# Tuning a minibinder against a DUF4252 protein

A phenylalanine sits on a loop of the DUF4252 domain-containing protein from Moraxellaceae, in a site otherwise built from helix and strand. Around it lie more aromatic rings and a scattering of charged side chains. This site was the target of an 88-residue helical minibinder.

Target sequence: MMKKIYISLLFLSGFSGQVYSAEIDQATANRFISNFYQAIHKHDMTTVSKMMDDKVTIKIVLAETTPQQTFTLTKVDYLQQWKAIWRFASDEKYELKNVKVNTLNGLAVVSLQGKQNRVFFGKKTVQENDLNIMLNNDQNRLKIVAINSNTKLG

Starting binder: MSKKRDKEFSKLMKEFYKEVKKMPKKASKLLIKLVDFLEELYEENKDNNEQLLRAVKNFDLLLKFSVGDFSKKAKKIVEAVIKFLAKQ

This is the structural model for those sequences.
Amino acid sequence: MMKKIYISLLFLSGFSGQVYSAEIDQATANRFISNFYQAIHKHDMTTVSKMMDDKVTIKIVLAETTPQQTFTLTKVDYLQQWKAIWRFASDEKYELKNVKVNTLNGLAVVSLQGKQNRVFFGKKTVQENDLNIMLNNDQNRLKIVAINSNTKLG
Amino acid sequence: MSKKRDKEFSKLMKEFYKEVKKMPKKASKLLIKLVDFLEELYEENKDNNEQLLRAVKNFDLLLKFSVGDFSKKAKKIVEAVIKFLAKQ
């Protein structure tokens, strides 16, 4: 049950102005994330690209390296990494769990745990990610505006 | 100037094809695929050397974290391309 707190600027109207825009429900977040990873699994660059804002930022932390390594990618960088993975990978499997949606400053933040299995460049690999994916609802279109990943390689 | 770079890049790729074709069949197949991929990256990004260099460096990171000893030749090929592009 959600109790609504009305902002004092809307005190006289009381009812109409207190809707948090860009809020999405759990089912919508689940469907969006599933569609995104389905596009990745199908090697559908066009769909992956259309689901991402052109100015998206991607930050990847390799949690178990010494020293810890952090990489910041643009949209072009991120798509080229998927292109490379698709070129040299086989036996790809993507598992998603614990998908939760929260709202932060009018944007949906989706947290989840991802597991990616593949044979890459002839070697069986496992990648486990703790992901935060920030979505913006622009003109009734959801787009990814940030991806933060804490990544563990197996 | 860009024609000179293209010719030098093509020569570098031809040298890699010769080297990798001499390797055992399984390794040779994979490494030919790598050289093909690097040519595709070059062609897709040749009008923006900074973006091309980033793309190859990003691929180098994938190799360094993903594969073992079999990949040492692949890593050397990618590093040579990075050095070539950094001179441009």
């Amino acid at each position: 049950m959600m109790k609504k707190i009305y902002i004092s600027l809307l005190f006289l109207s009381g009812f109409s102005g207190q809707v948090y825009s860009a809020e999405i429900d759990q089912a919508t977040a689940n469907r969006f994330i599933s569609n995104f990873y389905q596009a990745i699994h199908k090697h559908d660059m066009t769909t992956v690209s259309k689901m991402m804002d052109d100015k998206v930022t991607i930050k990847i932390v390799l949690a178990e390296t010494t020293p810890q390594q952090t990489f910041t990618l643009t949209k072009v960088d991120y798509l080229q990494q998927w292109k490379a993975i698709w070129r040299f990978a086989s036996d790809e499997k993507y598992e998603l769990k614990n998908v939760k949606v929260n709202t932060l400053n009018g944007l949906a933040v989706v947290s989840l745990q991802g597991k990616q299995n593949r044979v890459f460049f002839g070697k069986k690999t496992v990648q486990e990610n703790d992901l935060n994916i920030m979505l913006n609802n622009d003109q009734n279109r959801l787009k990814i505006v940030a991806i933060n990943s804490n990544t563990k390689l197996g | 100037m860009s024609k000179k770079r293209d010719k030098e890049f093509s020569k570098l790729m031809k040298e890699f094809y010769k080297e990798v074709k001499k390797m055992p069949k399984k390794a040779s197949k994979l490494l030919i695929k790598l050289v093909d991929f690097l040519e595709e990256l070059y062609e897709e990004n040749k009008d923006n050397n900074e973006q091309l260099l980033r793309a190859v460096k990003n691929f180098d990171l994938l190799l360094k974290f993903s594969v073992g000893d079999f990949s040492k030749k692949a890593k050397k090929i990618v590093e040579a391309v990075i050095k070539f592009l950094a001179k441009q």

Every structure and outcome here is a computed prediction, unverified by measurement.

That phenylalanine is F121. Initially, the binder's helix 2 lay against the target's K83, A84, R87 and F88, while helix 3 reached from D77 to F71, F120 and F121. A script chose the changes, applying each set to the best design so far, the incumbent. Changed positions always belong to the binder.

## Trial 1: F37M + V67I

The predicted verdict on F37M + V67I was an impaired binder. In helix 2, F37 had rested against the target's K83, A84, R87 and F88, whereas methionine reached only F88 and F121. I67, in helix 3, gained the target's F120 and F121, but the binder shifted and its E44 lost a salt bridge to K83. The broad ring may have helped seat helix 2.

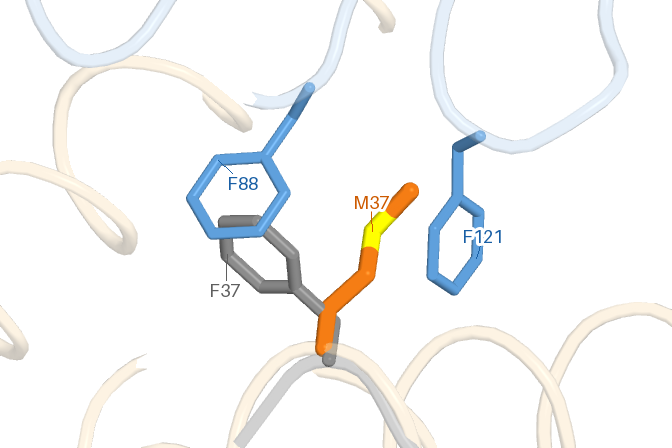
F37M near F88 and F121, with the old binder laid onto the new pose, the old side chain gray, the new one orange and target residues blue. Each close-up shows one of several predicted models, with close polar atoms joined by dashes; a bond that most other predictions lack is treated as absent in the text.

## Trial 2: K33R + N45L + S66N

K33R + N45L + S66N was expected to bind more weakly than the incumbent. R33 kept lysine's hydrogen bond to the target's R87 backbone, but lost its packing against R87 and F88 and brought positive charge near R87. L45 still only grazed the target's Q80, and N66 settled against F120. Repulsion may have contributed, though no change was isolated.

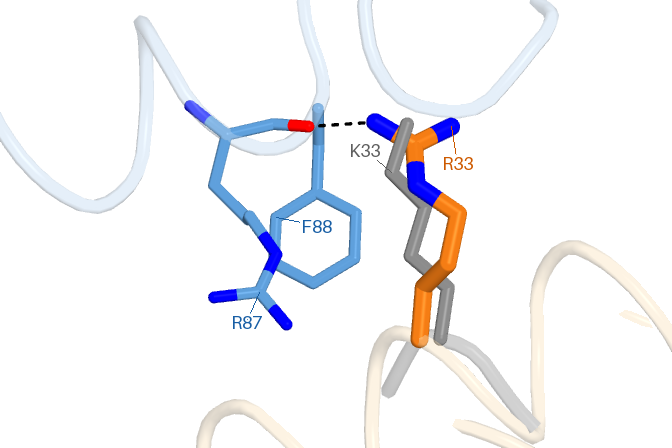
K33R beside the target's R87 and F88.

## Trial 3: K33F + F37Y + L63F

In the modelled complex, K33F + F37Y + L63F bound far less favorably than the incumbent. F33 exchanged the target's R87 and F88 for F121, giving up the backbone hydrogen bond. Y37 retained only A84 and F88, and F63, in helix 3, lost leucine's contact with F121. The binder shifted, perhaps unable to accommodate the added bulk.

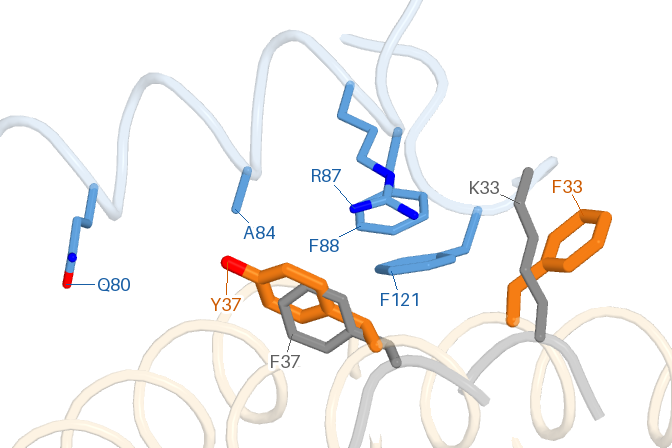
F37Y and K33F with the target's Q80, A84, R87, F88 and F121, the old binder laid onto the new pose.

## Trial 4: F37H + E40Y + L63A

Following F37H + E40Y + L63A, predicted affinity fell far below the incumbent's. The smaller, more polar H37 held only the target's F88. Y40 forfeited glutamate's salt bridge to R87, and A63 no longer reached F121. The pose moved again, plausibly because hydrophobic and charged anchors went together.

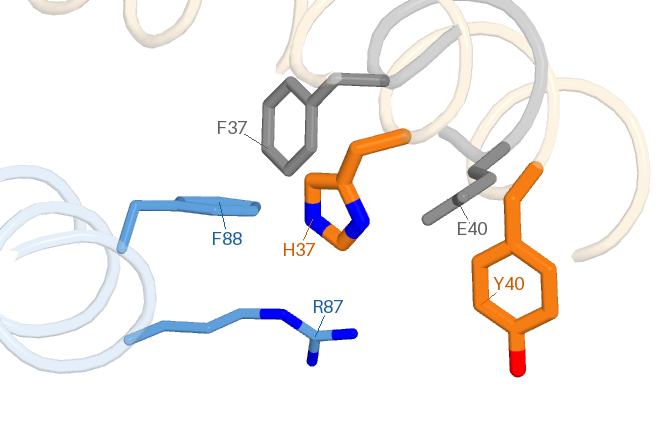
F37H and E40Y near the target's R87 and F88, the old binder laid onto the new pose.

## Trial 5: L30Q + N58M + L61K

Carrying L30Q + N58M + L61K, the modelled complex appeared about as stable as the incumbent, which stayed. Q30 kept the target's F121 but lost F88. M58 traded a hydrogen bond to D77 for packing against L73 and D77, while K61 touched F71 as leucine had. These positions may be tolerant, or gains and losses may have cancelled.

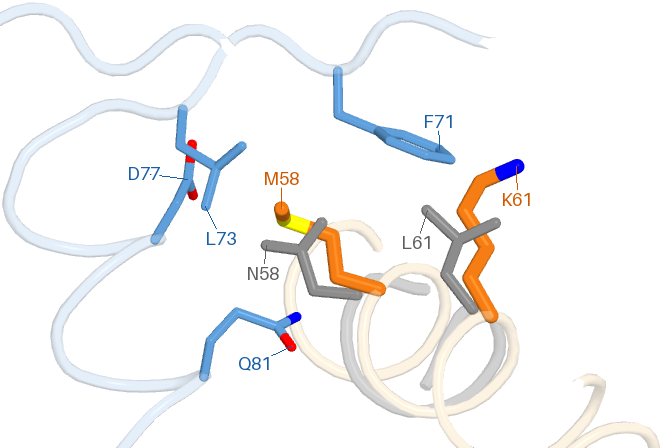
N58M and L61K among the target's F71, L73, D77 and Q81.

## Trial 6: F37Y + A55K + S66T

F37Y + A55K + S66T came out as a poorer binder in the prediction. K55 formed a hydrogen bond to the target's Q80, and T66 met F120, but tyrosine again lost K83 and R87. Every replacement of F37 had now accompanied a shifted pose, suggesting a fit so specific that even an added hydroxyl was unwelcome.

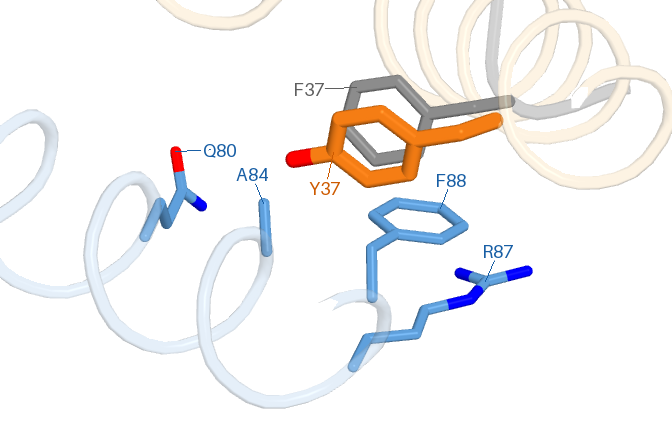
F37Y with the target's Q80, A84, R87 and F88, the old binder laid onto the new pose.

## Trial 7: L30V + K33R + L62I

L30V + K33R + L62I was expected to bind on par with the incumbent and was not kept. V30 lost the target's F88, and R33 again sat near the like-charged R87. In helix 3, I62 kept the target's I85 and F120 and added Q81, while the binder's N58 gained hydrogen bonds. Any penalty from arginine was apparently small enough to offset.

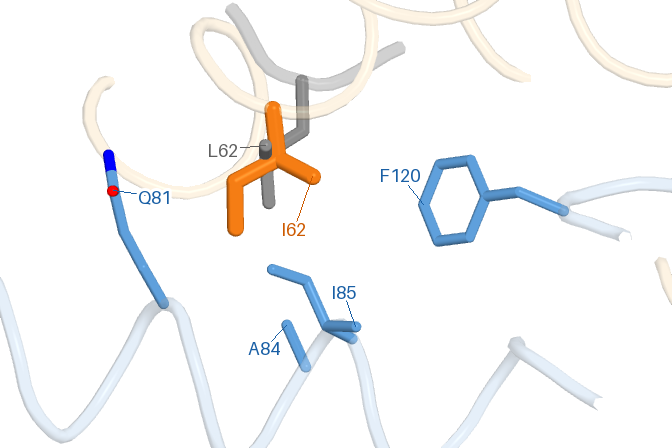
L62I among the target's Q81, A84, I85 and F120.

## Trial 8: A55E + L63I

A55E + L63I bound far less favorably than the incumbent in the model. E55 hydrogen-bonded to the target's Q80, but the binder shifted, I63 made no lasting contact, and the links to K83 and the R87 backbone broke. Lysine at 55 had accompanied similar losses, so long side chains of either charge may crowd this spot.

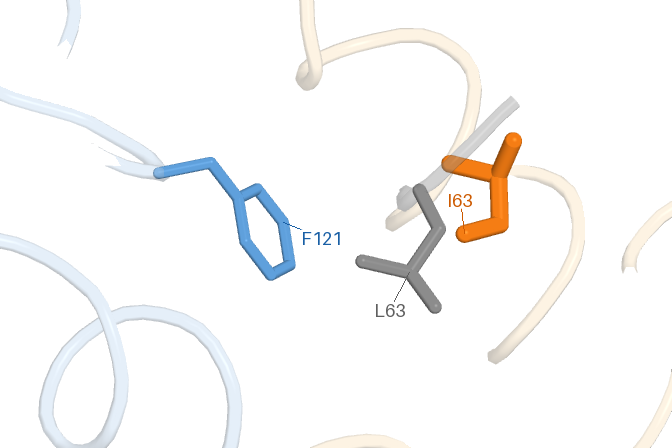
L63I near the target's F121.

## Trial 9: K33R + E40K

With K33R + E40K, computed affinity dropped sharply from the incumbent's. R33 kept its backbone hydrogen bond and its contact with the target's F88. K40, however, replaced a salt bridge to R87 with a nearby like charge. Since K33R had appeared in a neutral trial, the charge reversal was the likelier culprit.

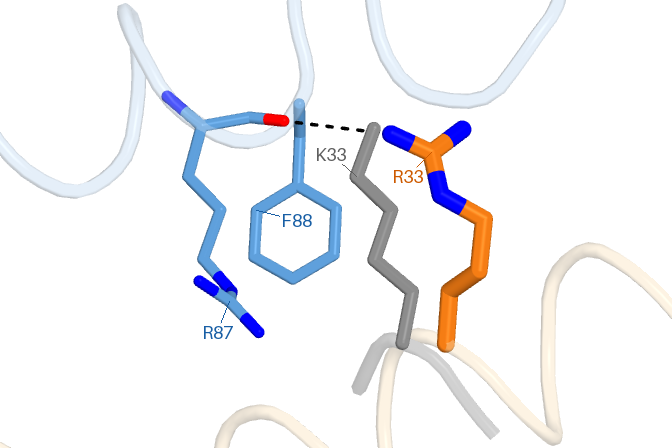
K33R next to the target's R87 and F88.

## Trial 10: L34V + L63I

Carrying L34V + L63I, the predicted complex appeared more stable, and this became the incumbent. L34, in helix 2, had touched only the target's F88, but the shorter valine met both F88 and F121. I63 held F121 this time, and the binder's L41 and A55 backbone engaged Q80. Valine may have allowed closer seating, and the result cast more suspicion on A55E in trial 8.

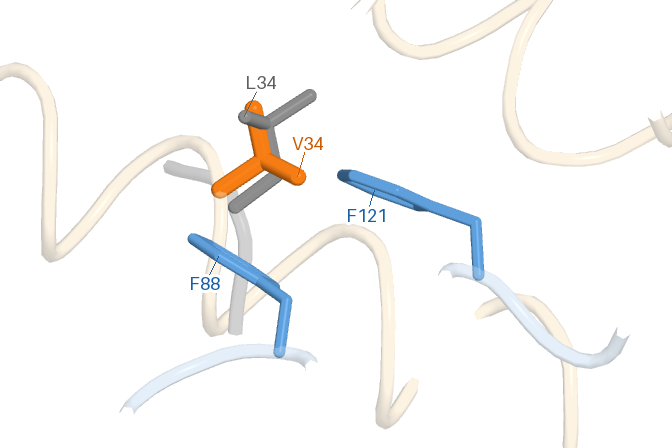
L34V with the target's F88 and F121.

## Trial 11: L41I + K87G

The prediction rated L41I + K87G an equivalent binder, so the incumbent stood. I41 loosened leucine's contact with the target's Q80, which evidently mattered little. The binder's position 87, in helix 4, had no lasting target contact as either lysine or glycine.

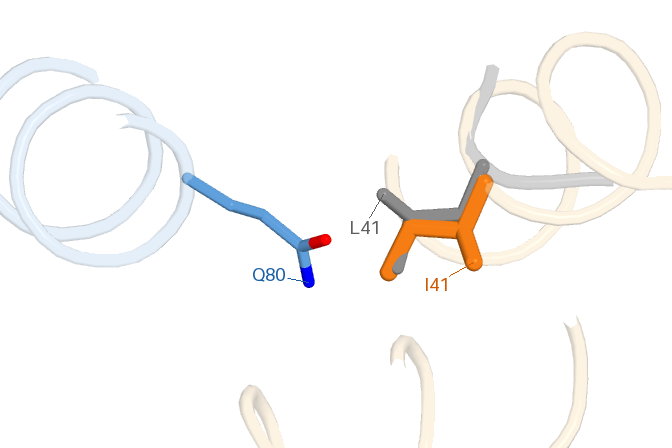
L41I beside the target's Q80.

## Trial 12: N58L + L61A + S66Q

N58L + L61A + S66Q was expected to bind more strongly than the incumbent, and replaced it. L58 gave up hydrogen bonds to the target's D77 backbone and Q81 but lay against L73 and D77. A61 still touched F71, while Q66 kept F120 and added a hydrogen bond to Q127, which the shorter asparagine and threonine had not made.

The binder's Q51 and R54 also gained hydrogen bonds, to the target's D77 and T72 backbone respectively. Methionine at 58 had packed similarly without a net gain, so leucine's new contact may not be the whole explanation.

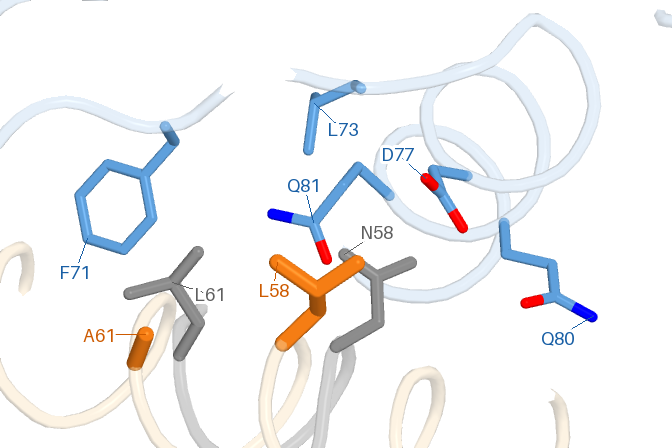
N58L and L61A among the target's F71, L73, D77, Q80 and Q81.

## Trial 13: L30I + R54V + V67A

In the model, L30I + R54V + V67A bound much less favorably than the incumbent. V54 lost arginine's salt bridge to the target's D77 and its hydrogen bond to the T72 backbone. I30 lost F88, and A67 swapped K123 for F121. Position 30 had shed F88 in neutral trials too, which pointed more toward R54V.

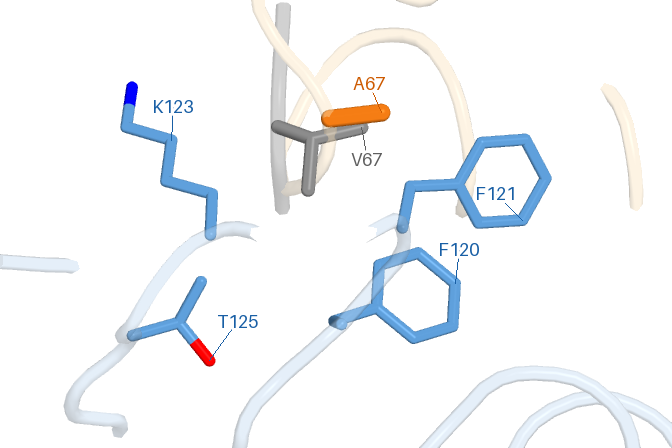
V67A near the target's F120, F121, K123 and T125.

## Trial 14: R54M + F65W

Predicted affinity after R54M + F65W was far lower than the incumbent's. M54 lay against the target's L73 and D77 but could not supply arginine's polar bonds. In helix 3, W65 kept the target's L62 while trading T65, Q69 and F71 for T151 and L153. Both R54 replacements also came with loss of the binder's Q51 bond to D77, suggesting that arginine supported a polar network.

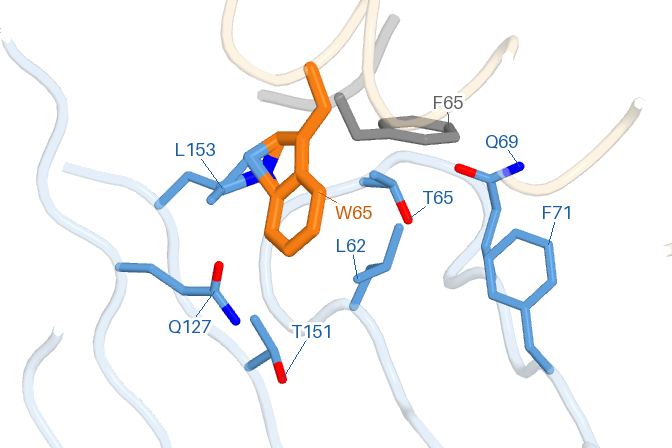
F65W among the target's L62, T65, Q69, F71, Q127, T151 and L153.

## Trial 15: F65N + A74V

With F65N + A74V, the modelled complex appeared more stable than the incumbent and took its place. N65 gave up the ring's wider packing, kept the target's L62 and hydrogen-bonded to Q69. A small polar group may suit this spot. Position 74, in helix 4, had no lasting target contact before or after, so contacts cannot explain any contribution from valine.

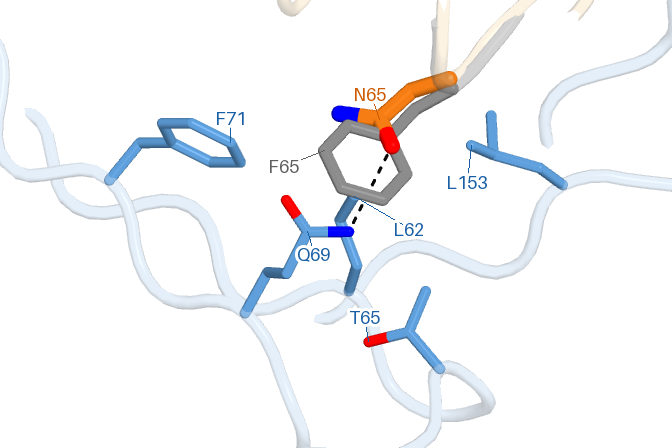
F65N among the target's L62, T65, Q69, F71 and L153.

## What this target wants

The best design carried L34V + N58L + L61A + L63I + F65N + S66Q + A74V. It was predicted to bind far better than the starting binder, with a confidently modelled interface.

Final binder: MSKKRDKEFSKLMKEFYKEVKKMPKKASKLLIKVVDFLEELYEENKDNNEQLLRAVKLFDALIKNQVGDFSKKVKKIVEAVIKFLAKQ

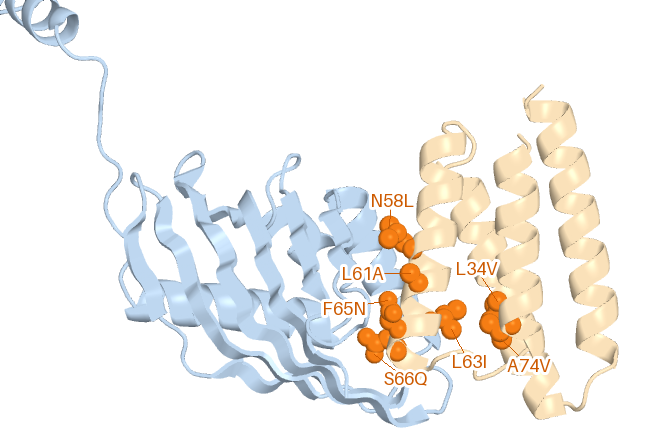
The whole final complex, with the target pale blue, the binder pale orange and side chains that differ from the start as orange spheres.

The predictions favor a hydrophobic center over the target's F88, F120 and F121. The binder supplied phenylalanine at 37 and 59, with aliphatic side chains at 30, 34, 62, 63 and 67. Further along helix 3, leucine at 58 covered the target's L73, and alanine at 61 sufficed against F71.

Around that center, they favor matched polar partners: the binder's E40 and E44 facing the target's K83 and R87, K33 bonding to the R87 backbone, and R54 and Q51 holding D77. Amides at 65 and 66 suited the target's Q69 and Q127.

Changes were always tested in groups, so individual lessons remain inferences. Still, the predictions argue against replacing F37 or R54, removing the acid at 40, placing long charged side chains at 55, or putting alanine or phenylalanine at 63.